Mutating an antibody Fv against a bacterial thioredoxin family protein

The target is a thioredoxin family protein from bacteria. Its site spans helices and loops, where nonpolar patches lie among charged side chains.

Target sequence: MDILILATKNCAHRPILERELKDLDVNYKVKYVEDDPEAMEKYQIRNSPNLVVNEEVVFRASPDASLPTDEELENYLNK

Starting Fv: VH: QVQLKQSDAELVKPGASVKISCKASGYTSSHDFSHWVKQKPEQGLDWIGYIHTHHGDTKYNEKFKDKVTLTADKSSSTASMHLNSLTSEDSAVYFCKRFVNYETYWGQGTTLTVSS VL: DILMTQSHKFMSTSVGDRVSITCKASQDIFFFIAWYQQKPGRSPKVLIYSDQLSYTGVPDRFTGSGSGTDFTLTISNVQSEDLTDYFCQQLYDVVLTFGVGTKLELK

Predicted starting complex, target first:
Amino acid sequence: MDILILATKNCAHRPILERELKDLDVNYKVKYVEDDPEAMEKYQIRNSPNLVVNEEVVFRASPDASLPTDEELENYLNK
Amino acid sequence: QVQLKQSDAELVKPGASVKISCKASGYTSSHDFSHWVKQKPEQGLDWIGYIHTHHGDTKYNEKFKDKVTLTADKSSSTASMHLNSLTSEDSAVYFCKRFVNYETYWGQGTTLTVSS
Amino acid sequence: DILMTQSHKFMSTSVGDRVSITCKASQDIFFFIAWYQQKPGRSPKVLIYSDQLSYTGVPDRFTGSGSGTDFTLTISNVQSEDLTDYFCQQLYDVVLTFGVGTKLELK
């Protein structure tokens, strides 16, 4: 299972999403839209953060958006 | 039926402190950010900051960090904004907002009047 | 802080016209912008995030465009209920600044 967080470098919500994934004992990578314009185009990123599982965007947020609940996150990760 | 209900308008004297509350209802999750916005007549909108309602993490616009303290009470689904040392420059309408289920919700606004 | 500039505080139009409201960021914000409508005495209502995230219940005559520093909210076939205030907000930086607003008025 390939898990990717796509975010802006200054995203205040990304560290909280990382903590939630770590609490679920999940390995993941982080890419920043500033450093990876090809990923931004491929996944049509217009918000931050975003959660990508097996090359499919399962969650998109804006800076003022809620993050996934524990139940929603478990569903995205087939747990 | 997501609803953000803010506390009533306040009329206060300079130098006082006030608490403006924002109670959320109509949904089951509280892993939200409660954002706060100030609107003065003729001056537009100022973003104040946010609080994560579950973890308590905060971020403030530097302009407001000595004026405002954000708190959240998870058990009552209520976020609160505390303003201290009030002056006439603090007279404004204050809004809370959240993004829930891919929709943005705003509270109805709380009018604060600081009058000598 | 990122300055969001709406160059026209007031714009005049007629019902049925096409109008474009502009917003310029002081630095590259990629696509990370929101557009709001606000009627007197009411809370703001989000119309569009970026160029593609329209909310349910927002008429399709409202469209967003632009990237980088220059952004446009376009209203095709202006209706009388559209004659109100519009704000942009950048969503890129940690301090989420707004434009000062543009009031759309009847010509």
């Amino acid at each position: 299972m390939d898990i990717l967080i796509l975010a802006t470098k200054n995203c205040a919500h990304r560290p909280i999403l990382e903590r939630e994934l770590k609490d679920l004992d999940v390995n993941y990578k982080v890419k920043y839209v500033e450093d990876d314009p090809e990923a931004m185009e491929k996944y049509q990123i217009r918000n931050s953060p975003n959660l990508v599982v097996n090359e499919e965007v399962v969650f998109r947020a804006s800076p003022d958006a809620s993050l996934p609940t524990d139940e929603e996150l478990e569903n995205y990760l087939n747990k | 039926q997501v609803q953000l209900k803010q506390s009533d308008a306040e009329l206060v004297k300079p130098g006082a402190s006030v608490k403006i509350s924002c109670k959320a209802s109509g949904y089951t999750s509280s892993h939200d950010f409660s954002h706060w916005v100030k609107q003065k007549p003729e001056q537009g909108l100022d973003w104040i900051g946010y609080i994560h309602t579950h973890h308590g993490d905060t971020k403030y616009n530097e302009k407001f960090k000595d004026k405002v303290t954000l708190t959240a009470d998870k058990s009552s689904s209520t976020a609160s904004m505390h303003l201290n040392s009030l002056t006439s420059e603090d007279s404004a309408v204050y809004f809370c907002k959240r993004f829930v289920n891919y929709e943005t919700y705003w509270g109805q606004g709380t009018t604060l009047t600081v009058s000598s | 802080d990122i300055l969001m500039t709406q160059s026209h505080k007031f714009m005049s139009t007629s019902v049925g016209d096409r109008v474009s409201i502009t917003c310029k960021a002081s630095q590259d914000i990629f696509f990370f912008i929101a557009w709001y409508q606000q009627k007197p005495g009411r809370s703001p209502k989000v119309l569009i995030y970026s160029d593609q995230l329209s909310y349910t219940g927002v008429p399709d005559r409202f469209t967003g465009s632009g990237s980088g520093t220059d952004f446009t909210l376009t209203i095709s076939n202006v209706q009388s209920e559209d004659l109100t205030d519009y704000f942009c907000q950048q969503l890129y930086d940690v301090v989420l600044t707004f434009g000062v607003g543009t009031k759309l008025e009847l010509k």

Heavy and light chain residues carry the prefixes H: and L:, target residues have none, and numbering is sequential along each chain. All structures and outcomes here come from comparing computer-predicted interfaces, not from measurement.

At the start, H:F33 lies against H13, I16 and L67, while L:F32 covers T8, V33, R46 and N47. Salt bridges join H:D57 to R19, H:K97 to D64 and L:D51 to R46. This design is the first running best, on which variants are built until one outranks it.

With H:F99Y + L:S50N, predicted binding is weaker. Beforehand, H:F99 rests on A65 and makes a backbone hydrogen bond to S66, and L:S50 sits against R46. The variant cannot be placed reliably on the target, so its contacts offer no explanation, and it is dropped.

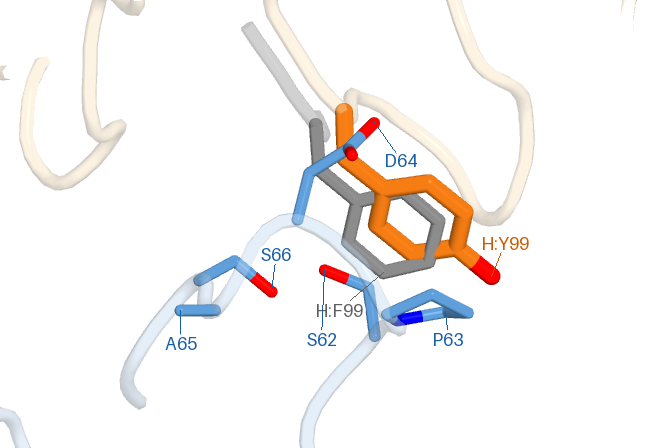
H:F99Y beside target residues S62 to S66, with the old side chain gray, the new one orange and the target's residues blue. The close-ups each come from a single predicted structure, whose polar contacts are dashed; the description keeps to bonds found in a majority of the models.

H:H31N + L:Q52S ranks about the same and is not kept. The shorter asparagine only grazes E20, to which the histidine was hydrogen bonded, and neither residue at L:52 holds a contact. Elsewhere, gains at N47 and P63 may offset the loss of H:D57's contact with I16.

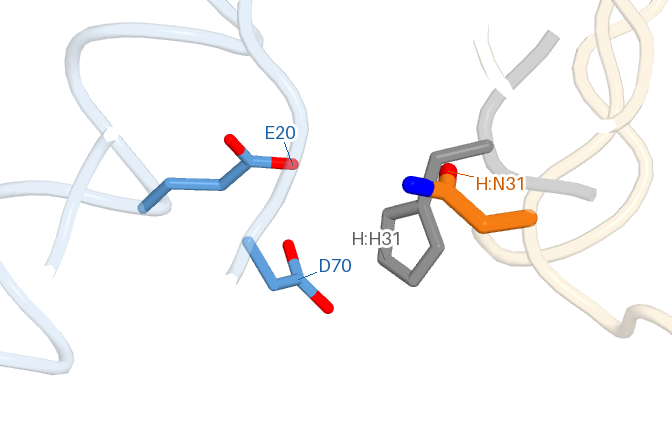
H:H31N near E20 and D70, with the old binder laid onto the new pose.

H:H55Y + L:F31Y is more likely to bind, by the model, and becomes the running best. H:Y55 keeps the histidine's contact with R19 and also reaches I16, plausibly because its ring is larger. L:Y31 stays on R46, while neighboring L:F32 picks up I45. Either mutation could be responsible.

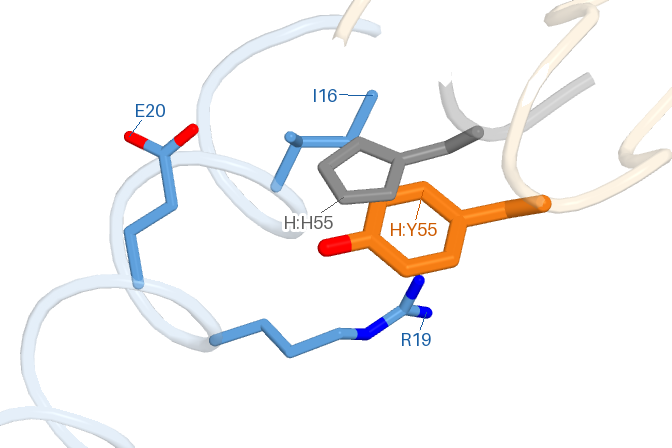
H:H55Y with I16, R19 and E20.

L:F30R + L:Q52W leaves predicted binding essentially unchanged, so the running best stands. The arginine retains M40 but loses the phenylalanine's contact with E34, forming no salt bridge despite the opposite charges. The tryptophan leans on R46, which the glutamine only brushed, perhaps compensating.

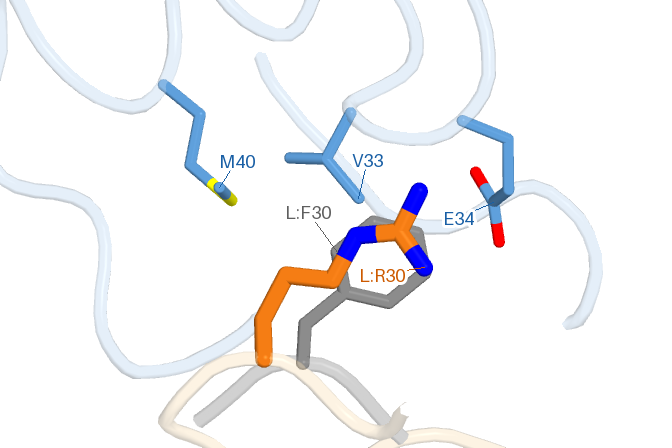
L:F30R with V33, E34 and M40.

H:Y55R + L:F30R ranks far worse and is discarded. The old rings cover I16 and R19, and E34 and M40, respectively; the variant has no dependable pose. Since L:F30R was tolerated earlier, suspicion falls on H:Y55R, which would put a positive charge beside R19.

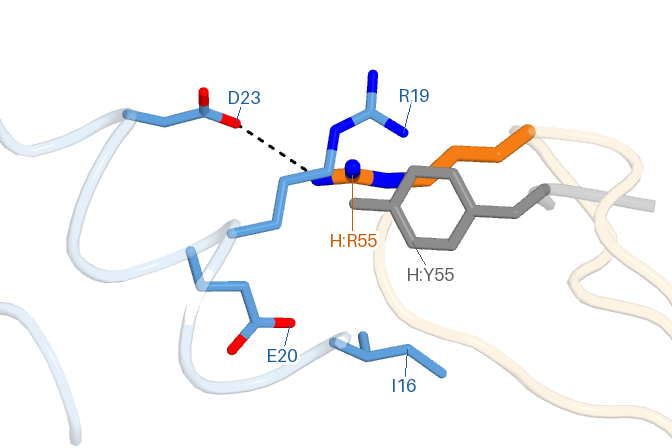
H:Y55R with I16, R19, E20 and D23.

H:S30P + L:Y55F is predicted to be harmless but no help, and is not adopted. The proline gives up only a glancing contact with D70. Without its hydroxyl, the ring at L:55 loses a hydrogen bond to S62 and moves from D64 to P63, suggesting that this bond is dispensable.

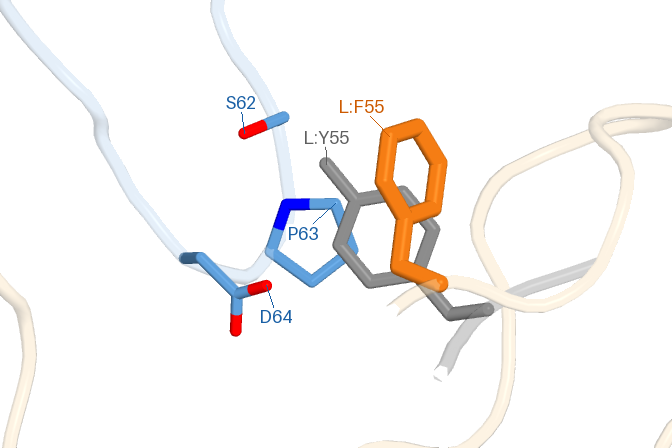
L:Y55F with S62, P63 and D64.

L:F32I + L:Y55H is expected to reduce affinity and is set aside. Where L:F32 spreads across T8, V33, I45, R46 and N47, isoleucine scarcely reaches T8. The histidine also lets go of S62 and D64, though the lost phenylalanine surface seems the likelier cost.

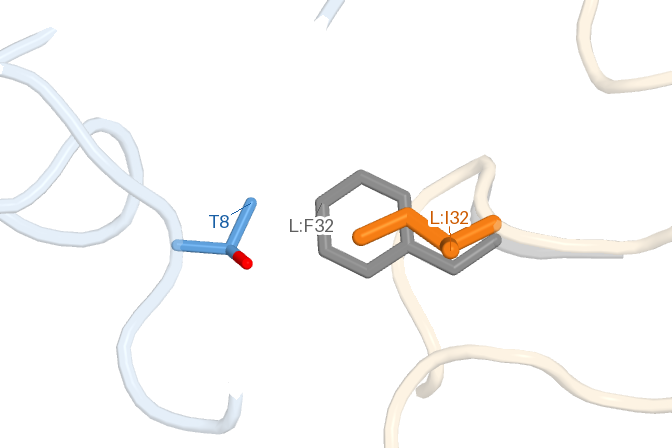
L:F32I near T8, with the old binder laid onto the new pose.

L:Y31H + L:F32P also ranks worse than the running best. Histidine preserves the contact with R46, but proline merely skims R46 and N47 in place of the phenylalanine's broad packing. L:Y92 loses its backbone hydrogen bond to T8 too, so the disturbance may extend beyond CDR-L1.

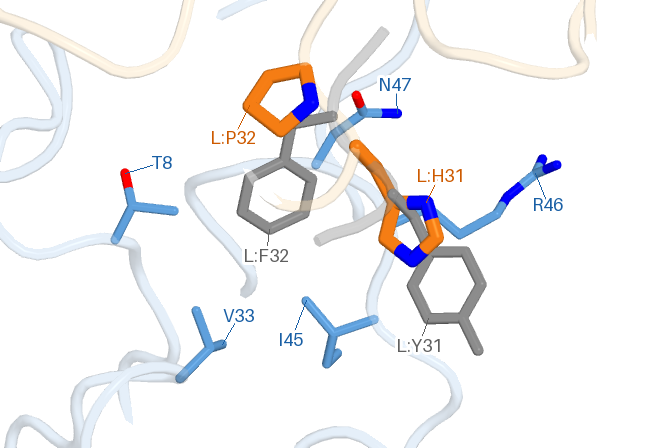
L:F32P and L:Y31H with T8, V33, I45, R46 and N47.

By the model, H:F99N + L:F32Y is less likely to bind, and it is dropped. The asparagine keeps A65 and S66 and adds D64. The tyrosine gains S48 and a hydrogen bond to the N47 backbone but leaves V33 and I45, and the L:D51 salt bridge to R46 disappears. The new polar contacts apparently do not repay these losses, though neither mutation is isolated.

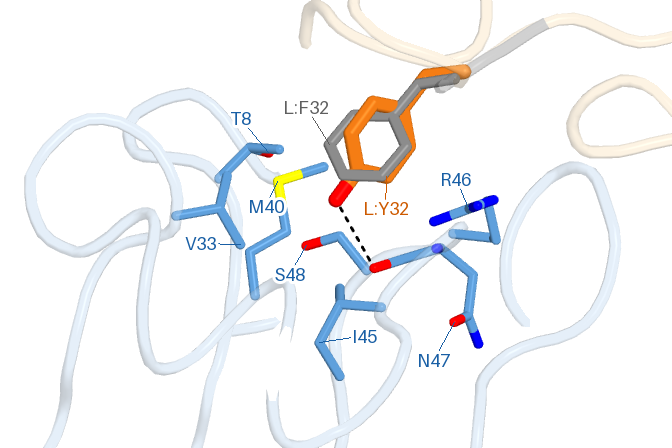
L:F32Y with T8, V33, M40 and I45 to S48.

H:S30D + H:Y50H makes little difference to predicted binding and is not carried forward. The aspartate brings a like charge near D70, which the serine hardly met, and the smaller ring at H:50 nearly loses A12. Both look unfavorable, so the contacts do not explain the tolerance.

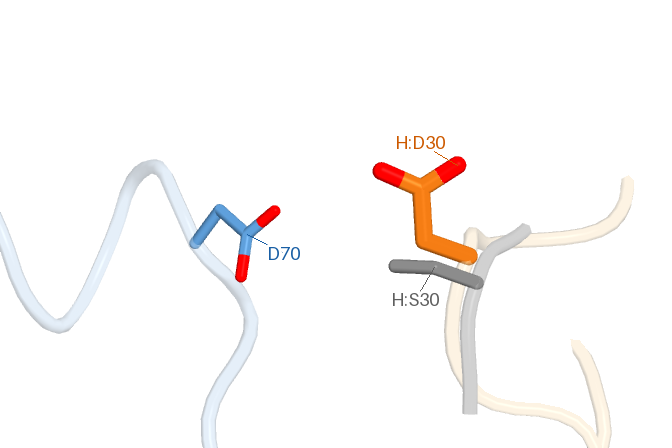
H:S30D beside D70.

L:F32E + L:Y55F is predicted to be harmful, leaving the running best in place. Glutamate trades the ring's extensive packing for a hydrogen bond to the S48 backbone, while L:F55 again exchanges S62 and D64 for P63. That exchange was tolerated before, which points to the loss of L:F32.

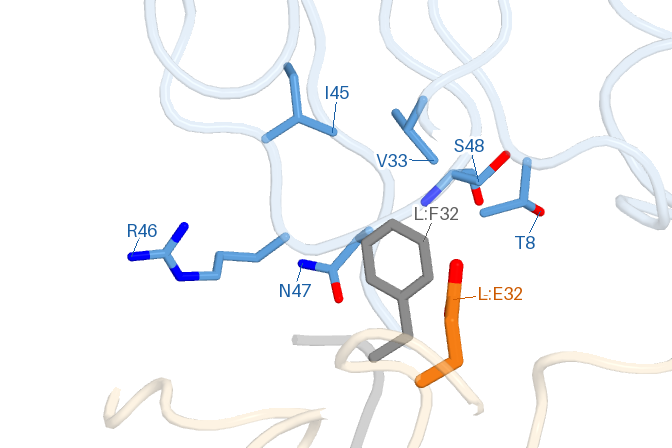
L:F32E with T8, V33 and I45 to S48.

H:H31N + L:L91F is expected to enhance affinity and takes over as the running best. The asparagine leaves I16 but this time keeps the E20 hydrogen bond, while meeting L67 and bonding to the P68 backbone. In CDR-L3, phenylalanine lies against N47 and P63, where leucine only grazed N47. As H:H31N brought no gain in its earlier pairing, better filling at L:91 is a plausible cause, though both may contribute.

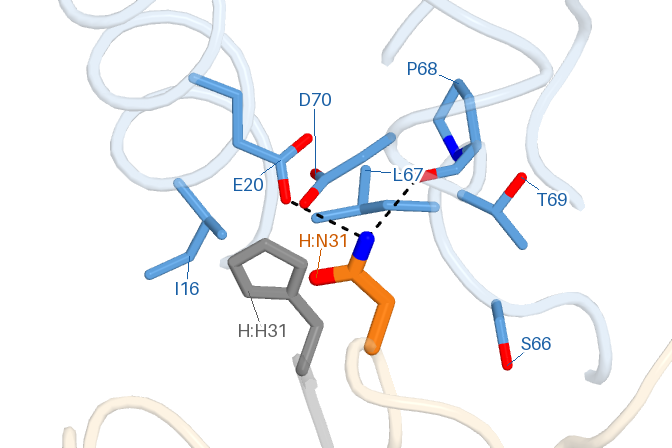
H:H31N with I16, E20 and S66 to D70.

Predicted binding is far weaker for L:S50R + L:Y55F, which is discarded. In the running best, L:S50 sits against R46 and L:Y55 only skirts S62, P63 and D64. No trustworthy pose emerges for the variant, but crowding and charge repulsion at R46 are reasonable guesses, given the earlier tolerance of L:Y55F.

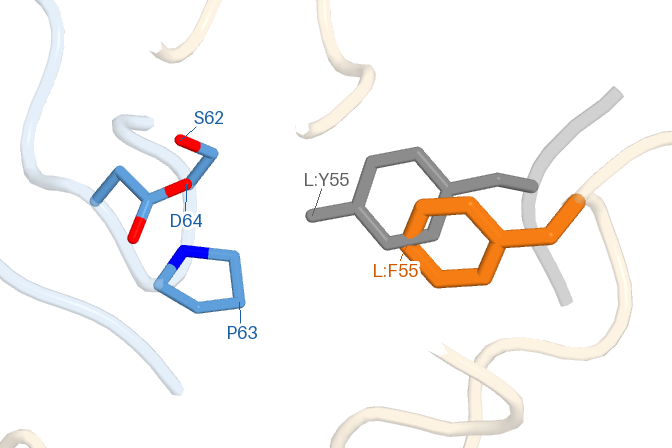
L:Y55F beside S62, P63 and D64.

H:Y50W + H:H52Y ranks better and is the new running best. Tryptophan extends the contact at H:50 from A12 to H13 and I16. Tyrosine at H:52 keeps I16, adds L67 and hydrogen bonds to E20. Together, the larger CDR-H2 rings appear to cover this partly nonpolar helix face more fully.

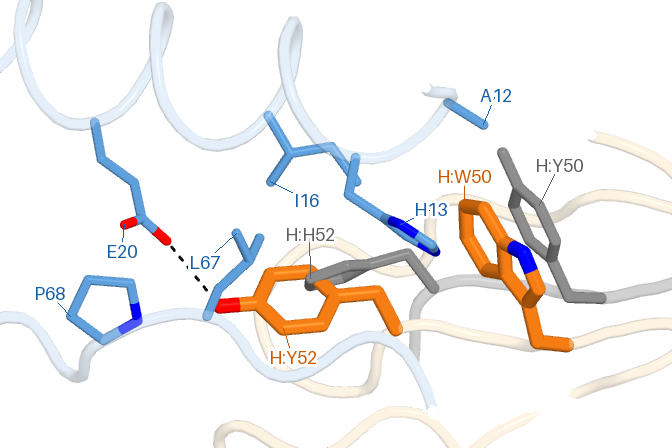
H:Y50W and H:H52Y with A12, H13, I16, E20, L67 and P68.

H:F99Y + L:L53D is predicted to be helpful and is kept. Tyrosine touches S62 and S66 just as phenylalanine does, and neither residue at L:53 steadily engages the target. H:T104 gains packing against D64, but the contacts do not really explain the improvement. The earlier setback with H:F99Y may therefore reflect L:S50N or the different background.

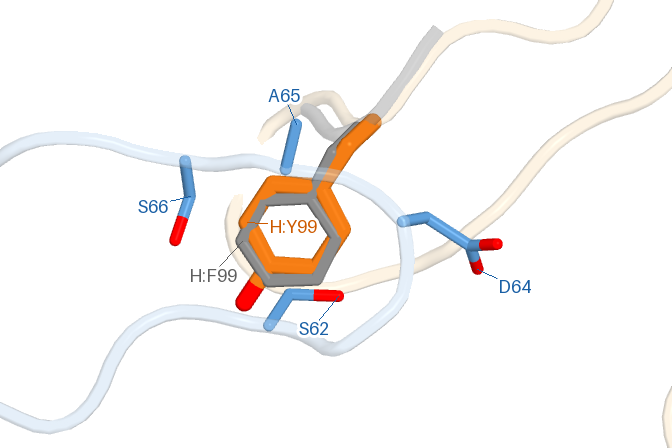
H:F99Y with S62, D64, A65 and S66.

This variant is the overall best, ranking far better than the start, with a confidently predicted interface. It carries H:H31N + H:Y50W + H:H52Y + H:H55Y + H:F99Y + L:F31Y + L:L53D + L:L91F.

Final Fv: VH: QVQLKQSDAELVKPGASVKISCKASGYTSSNDFSHWVKQKPEQGLDWIGWIYTHYGDTKYNEKFKDKVTLTADKSSSTASMHLNSLTSEDSAVYFCKRYVNYETYWGQGTTLTVSS VL: DILMTQSHKFMSTSVGDRVSITCKASQDIFYFIAWYQQKPGRSPKVLIYSDQDSYTGVPDRFTGSGSGTDFTLTISNVQSEDLTDYFCQQFYDVVLTFGVGTKLELK

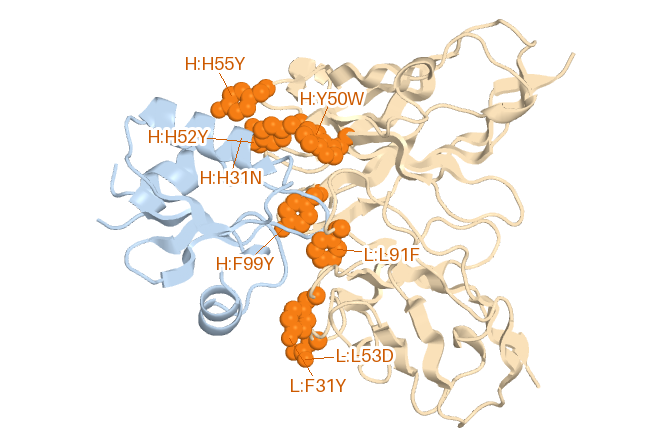
The whole final complex, with the target pale blue, the binder pale orange and side chains that differ from the start as orange spheres.

The predictions favor broad aromatic coverage of this target. On the heavy chain, that means large rings at H:50, H:52 and H:55 over the helix around I16, with H:F33 against H13 and L67 and H:Y99 beside S62 and S66. On the light chain, it means L:F91 on P63, L:Y31 on M40 and R46, L:Y92 on T8 and E34, and especially L:F32 against T8, R46 and N47. Complementary charges persist at H:D57, H:K97 and L:D51, facing R19, D64 and R46, although no mutation tests them directly.

The predictions disfavor replacing L:F32, even with tyrosine, enlarging the small L:S50 beside R46, and placing arginine at H:55 next to R19. H:30 and L:52 appear more forgiving. Because the mutations come in pairs, each of these preferences remains an inference.